# Fitting a two-helix minibinder to a bacterial target

The target is a bacterial protein that carries the annotation "RNA signal recognition particle 4.5S RNA".

Target sequence: MPKYVDGFVLPVPKKNLAAYFKMAKAASKVWRDHGALEYRECVGEDMKVKFGTPFPKQMNCKPSETVVFSWIVYKSRAHRDQVNAKVMKDPRIAEMCDEKNMPFDAKRMLYGGFSVAVEI

Starting binder, 68 residues: GKMTRREARRELKKAQKAYVEAMEEAVRRIREEGLSDEEAERLIAEVYDTYGPPAMQAFFAMMSLLSS

Modelled complex:
Amino acid sequence: MPKYVDGFVLPVPKKNLAAYFKMAKAASKVWRDHGALEYRECVGEDMKVKFGTPFPKQMNCKPSETVVFSWIVYKSRAHRDQVNAKVMKDPRIAEMCDEKNMPFDAKRMLYGGFSVAVEI
Amino acid sequence: GKMTRREARRELKKAQKAYVEAMEEAVRRIREEGLSDEEAERLIAEVYDTYGPPAMQAFFAMMSLLSS
Repeated sequence: MPKYVDGFVLPVPKKNLAAYFKMAKAASKVWRDHGALEYRECVGEDMKVKFGTPFPKQMNCKPSETVVFSWIVYKSRAHRDQVNAKVMKDPRIAEMCDEKNMPFDAKRMLYGGFSVAVEI
Repeated sequence: GKMTRREARRELKKAQKAYVEAMEEAVRRIREEGLSDEEAERLIAEVYDTYGPPAMQAFFAMMSLLSS
């Protein structure tokens, strides 16, 4: 059974990065406690590329924004679906949804599930 | 019309409960019926395909309201 990945790409205002990573750190603990194999949150760094389409351009980022690339790794599709059910009932997730404002615009977030086709 | 924060929280809670309960029932059935790994994976995927998208849709709707 191939491993499975949830992937995320989103613009985050630079002024909100500390709040974003505080929330991400709390979320990572919940997913890891329920068995996710990896949880990564990466901030864009080398984004001025000359071939292909740069992430900030594709995401319509303002100069005040950066791109975050994140993923969660699971043992299989079935494992991912079970972990997500456990996460959804975890009271720590409900506590995050009590925030008055998210540090990012959810409407601009890309999300999808991926089956691992190649790994070493 | 646009959904209020209270309505979005209600829909999110309802959709999450449906997904969690369906998944717990699938896990119970896998154990009780002794399903093979392949059968179990198919059943779990079917639960997600039915209940997962509504729960994700409700979650994104709530996050969008909190982003405003």

The site follows a target helix from Arg77 to Lys89, continuing past Ile93 and Cys97 and through a loop around Met102 to Tyr111. It mixes greasy patches with charged side chains.

Nothing here is measured in a lab: every structure and outcome is a computed prediction. Each mutant alters the best binder so far, called the parent sequence, and replaces it only if it fares better.

## Along both binder helices

Q: Binder Tyr19 hydrogen-bonds to the target's Asp81 backbone and rests on its Ala85 and Met88, while Val20 meets target Lys89. Do tyrosine 19 to arginine and valine 20 to phenylalanine improve or spoil binding?

A: They are predicted to spoil it badly, leaving no reliable placement. Arginine may replace the ring poorly, or phenylalanine may be too bulky.

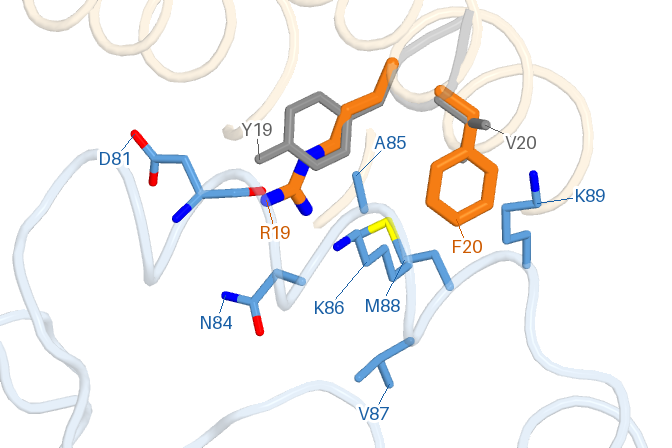
Tyrosine 19 to arginine and valine 20 to phenylalanine on the parent's pose, with old side chains gray, new ones orange and target residues, including Asp81, Met88 and Lys89, blue. Each close-up shows one of several predicted models, with close polar atoms joined by dashes; the description keeps to bonds found in a majority of the models.

Q: Binder Gln16 touches target Met88, Glu41 touches target Met1, Ala45 grazes target Arg77 and Asp81, and Ser67 hydrogen-bonds to the target backbone at Phe104 and Ala106. Weaker or stronger: glutamine 16 to leucine, glutamate 41 to tryptophan, alanine 45 to tyrosine and serine 67 to glutamine?

A: Much weaker in the prediction, with no convincing complex. Three side chains grow, so crowding is plausible.

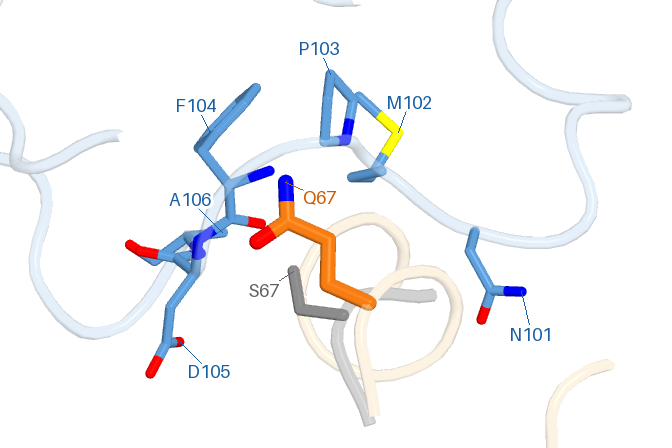
Serine 67 to glutamine, overlaid on the parent's pose near target Phe104 and Ala106.

Q: Binder Asp49 forms a salt bridge with target Arg77, and Phe60 lies against target Met109 and Tyr111. Say we change aspartate 49 to glutamine and phenylalanine 60 to isoleucine. Gain, loss or no real change?

A: A large predicted loss, and the docking becomes uncertain. Removing either the charge pair or the broad ring could be responsible.

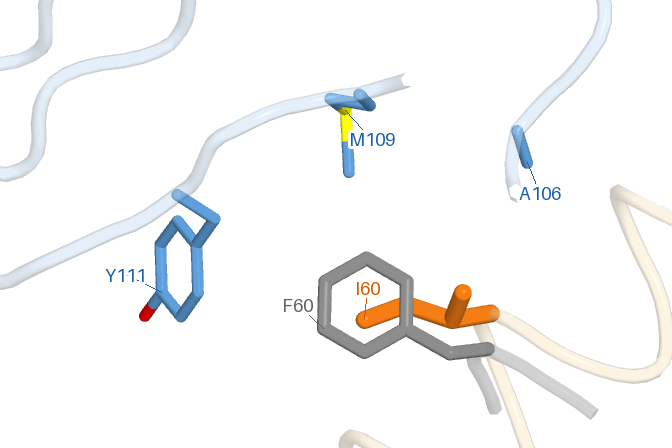
Phenylalanine 60 to isoleucine beside target Met109 and Tyr111.

## The Met88 patch and the target's amino terminus

Q: Binder Ala45 skims target Arg77 and Asp81, and Met56 contacts target Met88 and Tyr111. With alanine 45 to serine and methionine 56 to phenylalanine, does the binder hold on more tightly?

A: Seemingly yes, by prediction, and both mutations enter the parent sequence. Ser45 stays marginal, while Phe56 settles against target Asn84 and Met88. The rigid ring may fill this space better, though neither mutation is tested alone.

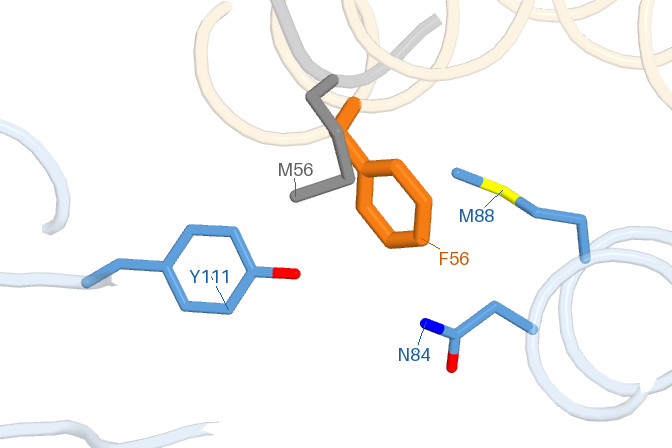
Methionine 56 to phenylalanine among target Asn84, Met88 and Tyr111.

Q: Binder Val27 just reaches target Gln82, and Glu41 rests on target Met1. Do valine 27 to lysine and glutamate 41 to leucine help or harm binding?

A: They harm predicted binding severely, and no clear arrangement emerges. Both make the binder more positive, which may be unwelcome near target Arg77 and Arg80.

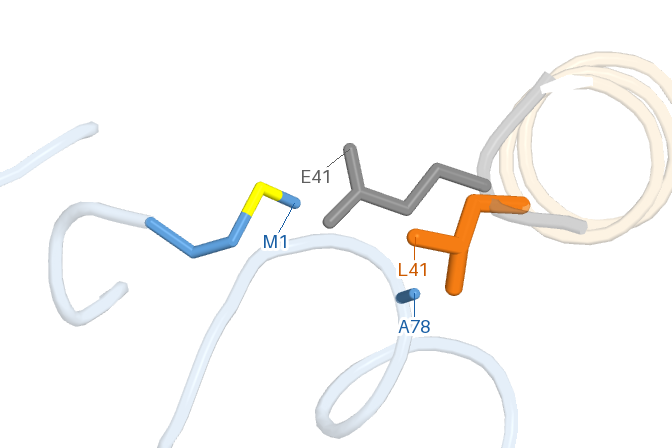
Glutamate 41 to leucine near target Met1 and Ala78.

Q: Binder Phe59 now leans on target Ile93 and Cys97. Weaker or stronger: phenylalanine 59 to leucine?

A: Stronger, as modelled, so it is kept. Leu59 contacts target Met88 and Ile93; elsewhere, binder Tyr19 gains a hydrogen bond to the target's Ala85 backbone, and Ile44 picks up target Asp81. The smaller, branched side chain probably lets the helices seat better.

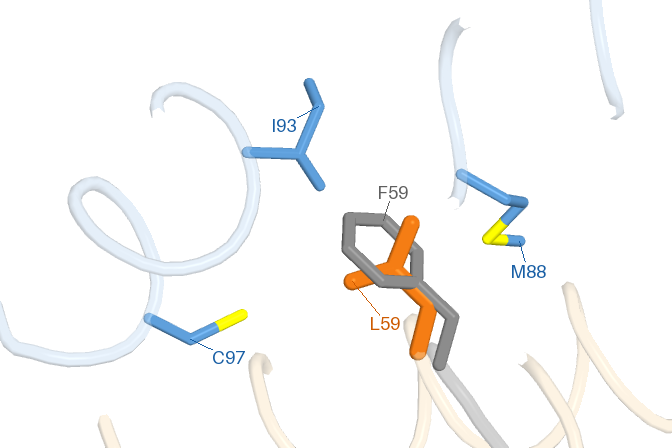
Phenylalanine 59 to leucine among target Met88, Ile93 and Cys97.

## From target Arg80 to the Met102 loop

Q: Binder Gln16 touches target Met88, Tyr48 lies on target Arg80 and Asp81, Phe56 meets target Asn84 and Met88, and Ser67 now only brushes the target's Met102 loop. Say we combine glutamine 16 to alanine, tyrosine 48 to asparagine, phenylalanine 56 to tryptophan and serine 67 to alanine. Gain, loss or neither?

A: A heavy computed loss, without a dependable pose. Shortening positions 16 and 48 may remove packing, and tryptophan may overfill position 56.

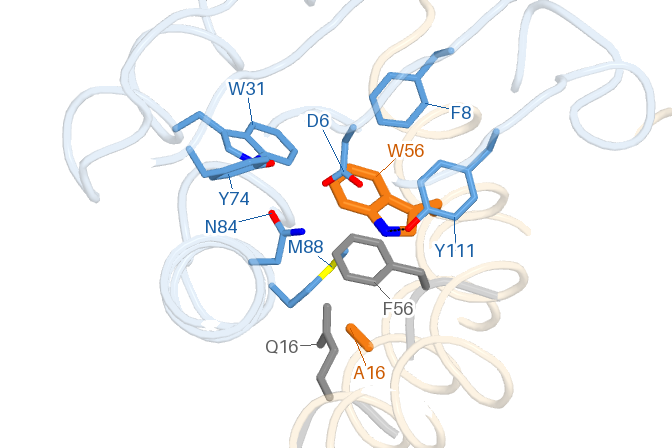
Phenylalanine 56 to tryptophan and glutamine 16 to alanine around target Asn84, Met88 and Tyr111.

Q: Binder Val27 grazes target Gln82, and Met63 sits against target Met102. Do valine 27 to alanine and methionine 63 to lysine tighten the grip?

A: Seemingly not; the predicted grip loosens greatly and the placement is unclear. Lysine is the likelier culprit, since it puts a charge into a greasy contact.

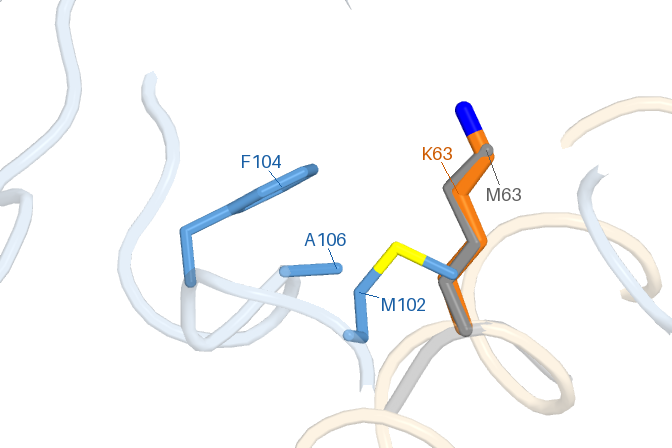
Methionine 63 to lysine, overlaid on the parent's pose by target Met102 and Phe104.

Q: Binder Tyr48 covers target Arg80 and Asp81, Met62 touches target Cys97, and Val27 and Ser67 skim the target's Gln82 and Met102 loop, respectively. Do valine 27 to glutamate, tyrosine 48 to asparagine, methionine 62 to leucine and serine 67 to alanine improve or spoil binding?

A: They are expected to spoil it badly, and no trustworthy complex forms. Losing the tyrosine's broad surface is a plausible cause.

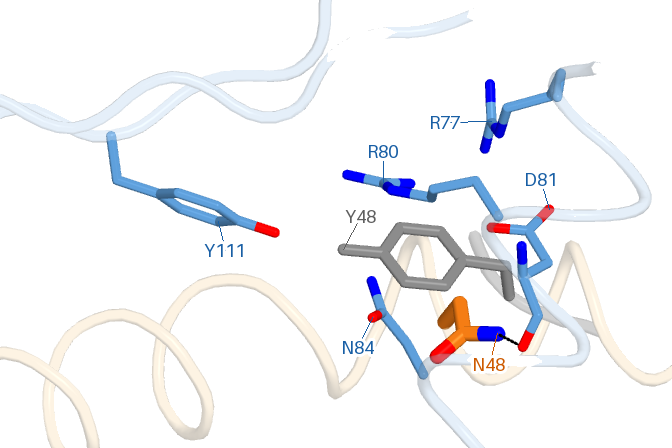
Tyrosine 48 to asparagine beside target Arg80 and Asp81.

Q: Binder Tyr48 still covers target Arg80 and Asp81, while Ser68 has no lasting partner. Weaker or stronger: tyrosine 48 to histidine with serine 68 to valine?

A: Far weaker by prediction, with no settled pose. Since position 68 lies outside the interface, suspicion falls on histidine, whose smaller ring may not span the contact.

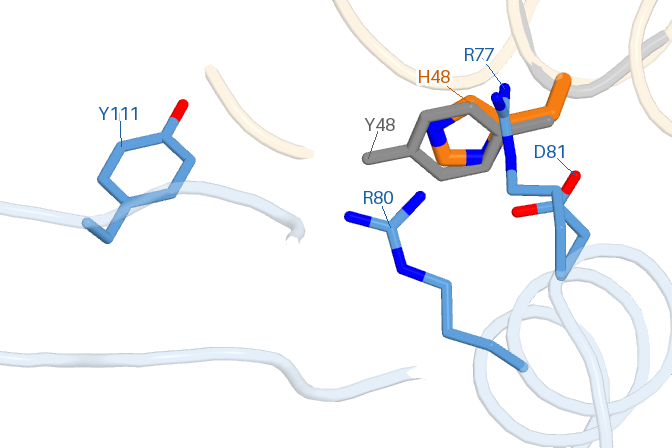
Tyrosine 48 to histidine near target Arg77, Arg80 and Asp81.

## Around target Ala85 and Met88

Q: Binder Gln16 lies against target Met88. Say we change glutamine 16 to methionine. Gain, loss or no real change?

A: A large predicted loss, and the binder cannot be placed reliably. The packing contact does not explain this, since methionine is similar in length and suits a greasy neighbor. The polar amide may matter.

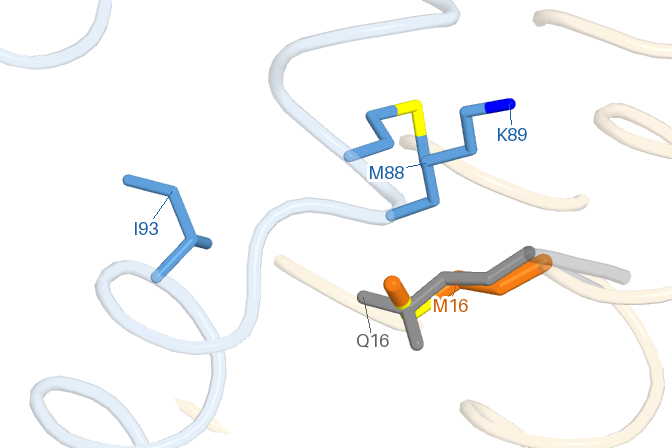
Glutamine 16 to methionine near target Met88, Lys89 and Ile93.

Q: Binder Tyr19 hydrogen-bonds to the target backbone at Asp81 and Ala85. Binder Glu41 touches target Met1, Ile44 meets target Ala78, Asp81 and Gln82, and Ser45 grazes target Arg77 and Asp81. Do tyrosine 19 to phenylalanine, glutamate 41 to tyrosine, isoleucine 44 to tyrosine and serine 45 to glutamate give a tighter hold?

A: Seemingly not; the modelled hold is far looser and its geometry uncertain. Phenylalanine lacks the hydrogen-bonding hydroxyl, though the three larger side chains could also be responsible.

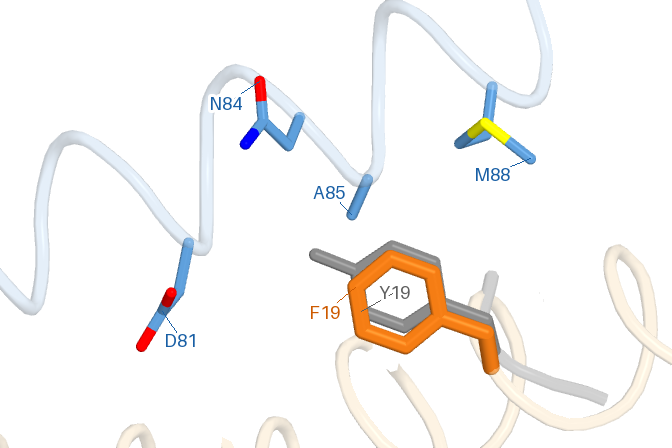
Tyrosine 19 to phenylalanine against target Asp81, Ala85 and Met88.

Q: Binder Gln16 and Ala55 both contact target Met88. Do glutamine 16 to leucine and alanine 55 to tryptophan help or harm binding?

A: They do great harm in the prediction, which finds no credible fit. Position 16 again loses its amide, and tryptophan probably needs more room than alanine leaves.

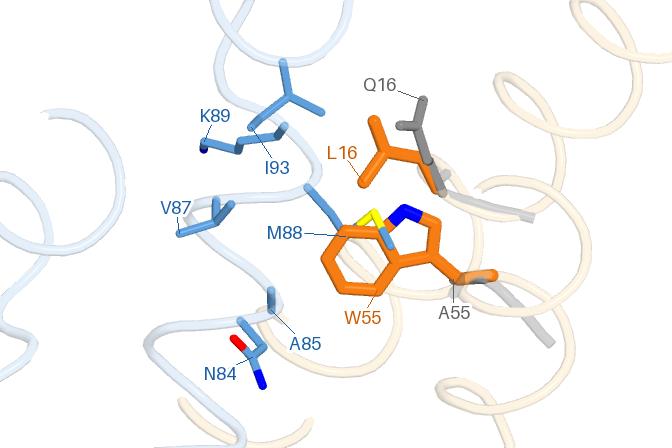
Alanine 55 to tryptophan and glutamine 16 to leucine, overlaid on the parent's pose around target Met88.

## The edges of the site

Q: Binder Val27 lightly contacts target Gln82, and Ser67 brushes target Met102, Phe104, Asp105 and Ala106. Weaker or stronger: valine 27 to glutamate with serine 67 to alanine?

A: Stronger, as computed, and both join the parent sequence. Glu27 hydrogen-bonds to target Gln82, Ala67 stays peripheral, and binder Phe60 gains contact with target Ala106. The new hydrogen bond may help, but the mutations share the credit. Both appeared earlier alongside Asn48, deepening suspicion of that residue.

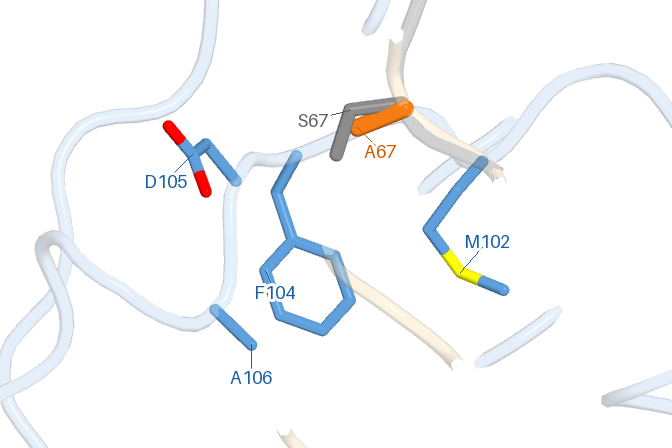
Serine 67 to alanine beside target Met102, Phe104 and Asp105.

Q: Binder Phe56 rests on target Asn84 and Met88. Binder Leu66 meets target Cys97 and Met102, sharing a backbone hydrogen bond with the latter. Say we change phenylalanine 56 to tyrosine and leucine 66 to methionine. Gain, loss or neither?

A: A large predicted loss, despite new contacts. Tyr56 hydrogen-bonds to target Asn84, Met66 reaches target Glu99, and binder Arg5 and Met63 pick up target Lys100 and Ala106. However, binder Arg9 and Tyr19 lose hydrogen bonds to the target backbone at Cys97 and Ala85, and Leu59 leaves target Met88. The local additions may shift the binder out of a better overall fit.

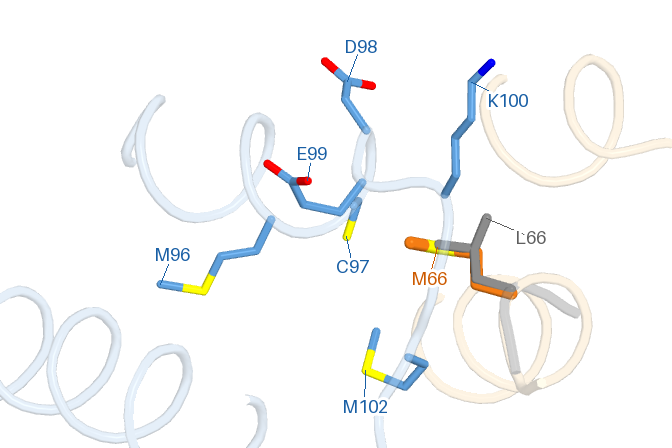
Leucine 66 to methionine among target Cys97, Glu99 and Met102.

Q: Binder Glu25, Gln57 and Ala61 have no consistent target partners, while Met62 touches target Cys97. Do glutamate 25 to alanine, glutamine 57 to glutamate, alanine 61 to glutamate and methionine 62 to leucine tighten the grip?

A: Seemingly yes; predicted binding improves and all four are kept. Glu61 forms a salt bridge with target Lys107, Leu62 retains target Cys97, Glu57 grazes target Tyr111, and Ala25 stays clear. Binder Gln16 gains a hydrogen bond to the target's Met88 backbone, although Arg9 loses a salt bridge with target Asp98 and Phe60 leaves target Ala106. The new charge pair is a plausible contributor, untested alone.

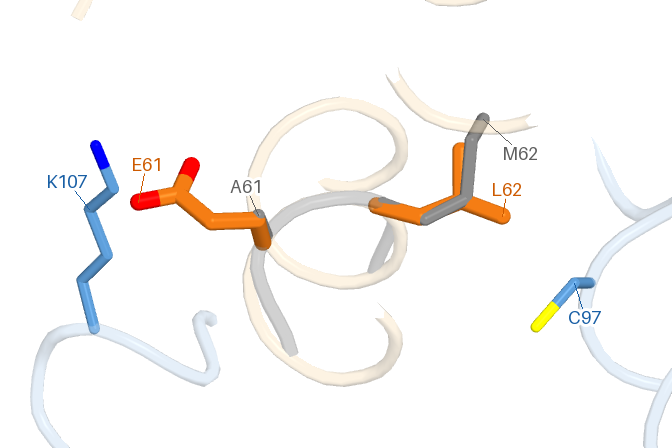
Methionine 62 to leucine and alanine 61 to glutamate by target Cys97 and Lys107.

Q: Binder Glu27 hydrogen-bonds to target Gln82, Glu41 touches target Met1 and Ala78, Asp49 pairs with target Arg77, and Ala55 meets target Met88. Do glutamate 27 to valine, glutamate 41 to lysine, aspartate 49 to proline and alanine 55 to glycine improve or spoil binding?

A: They spoil predicted binding severely, leaving the pose unresolved. Three acidic contact residues disappear, and proline and glycine may destabilize the second helix.

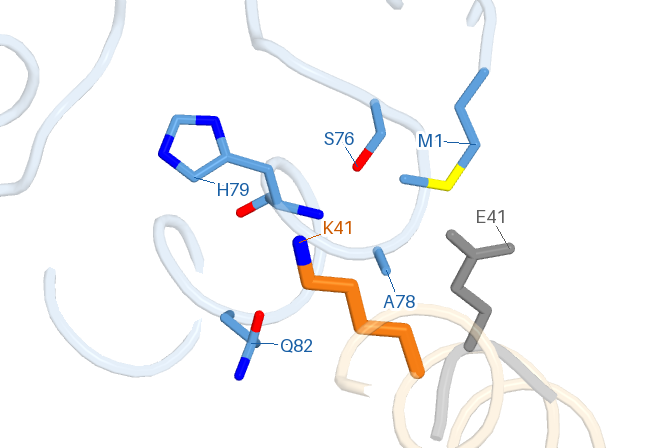
Glutamate 41 to lysine, overlaid on the parent's pose near target Met1 and Ala78.

## The whole interface

The best design carries Ala25, Glu27, Ser45, Phe56, Glu57, Leu59, Glu61, Leu62 and Ala67. It fares far better than the start, and its interface is predicted with confidence.

Final sequence: GKMTRREARRELKKAQKAYVEAMEAAERRIREEGLSDEEAERLISEVYDTYGPPAFEALFELMSLLAS

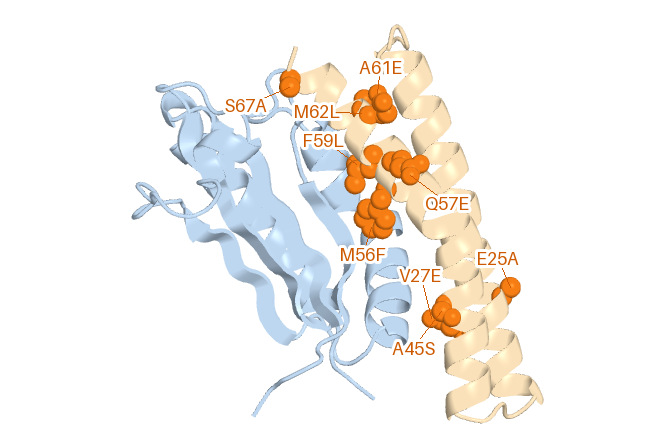
The final complex, with the target pale blue, the binder pale orange and side chains that differ from the start as orange spheres.

The predictions favor a closely fitted cluster around target Met88: a small binder Ala55, an aromatic Phe56 and a branched Leu59, the only improvement isolated by a single mutation. Binder Gln16 and Tyr19 complete the cluster, combining packing with hydrogen bonds to the target backbone.

On one side, the favored binder keeps Ile44 and the large Tyr48 ring against target Asp81 and its neighbors. On the other, hydrophobic binder residues Phe60, Leu62, Met63 and Leu66 cover target Cys97, Met102, Phe104, Met109 and Tyr111. Acids suit the rim, where binder Glu24, Glu27, Asp49 and Glu61 meet target Lys89, Gln82, Arg77 and Lys107, respectively.

The clearest thing to avoid is methionine in place of binder Gln16. With less certainty, because these mutations come in groups, the predictions also disfavor replacing binder Tyr19, Glu41, Tyr48 or Asp49, putting lysine at 63, adding bulk to Ala55 or Phe56, and placing proline or glycine within the second helix.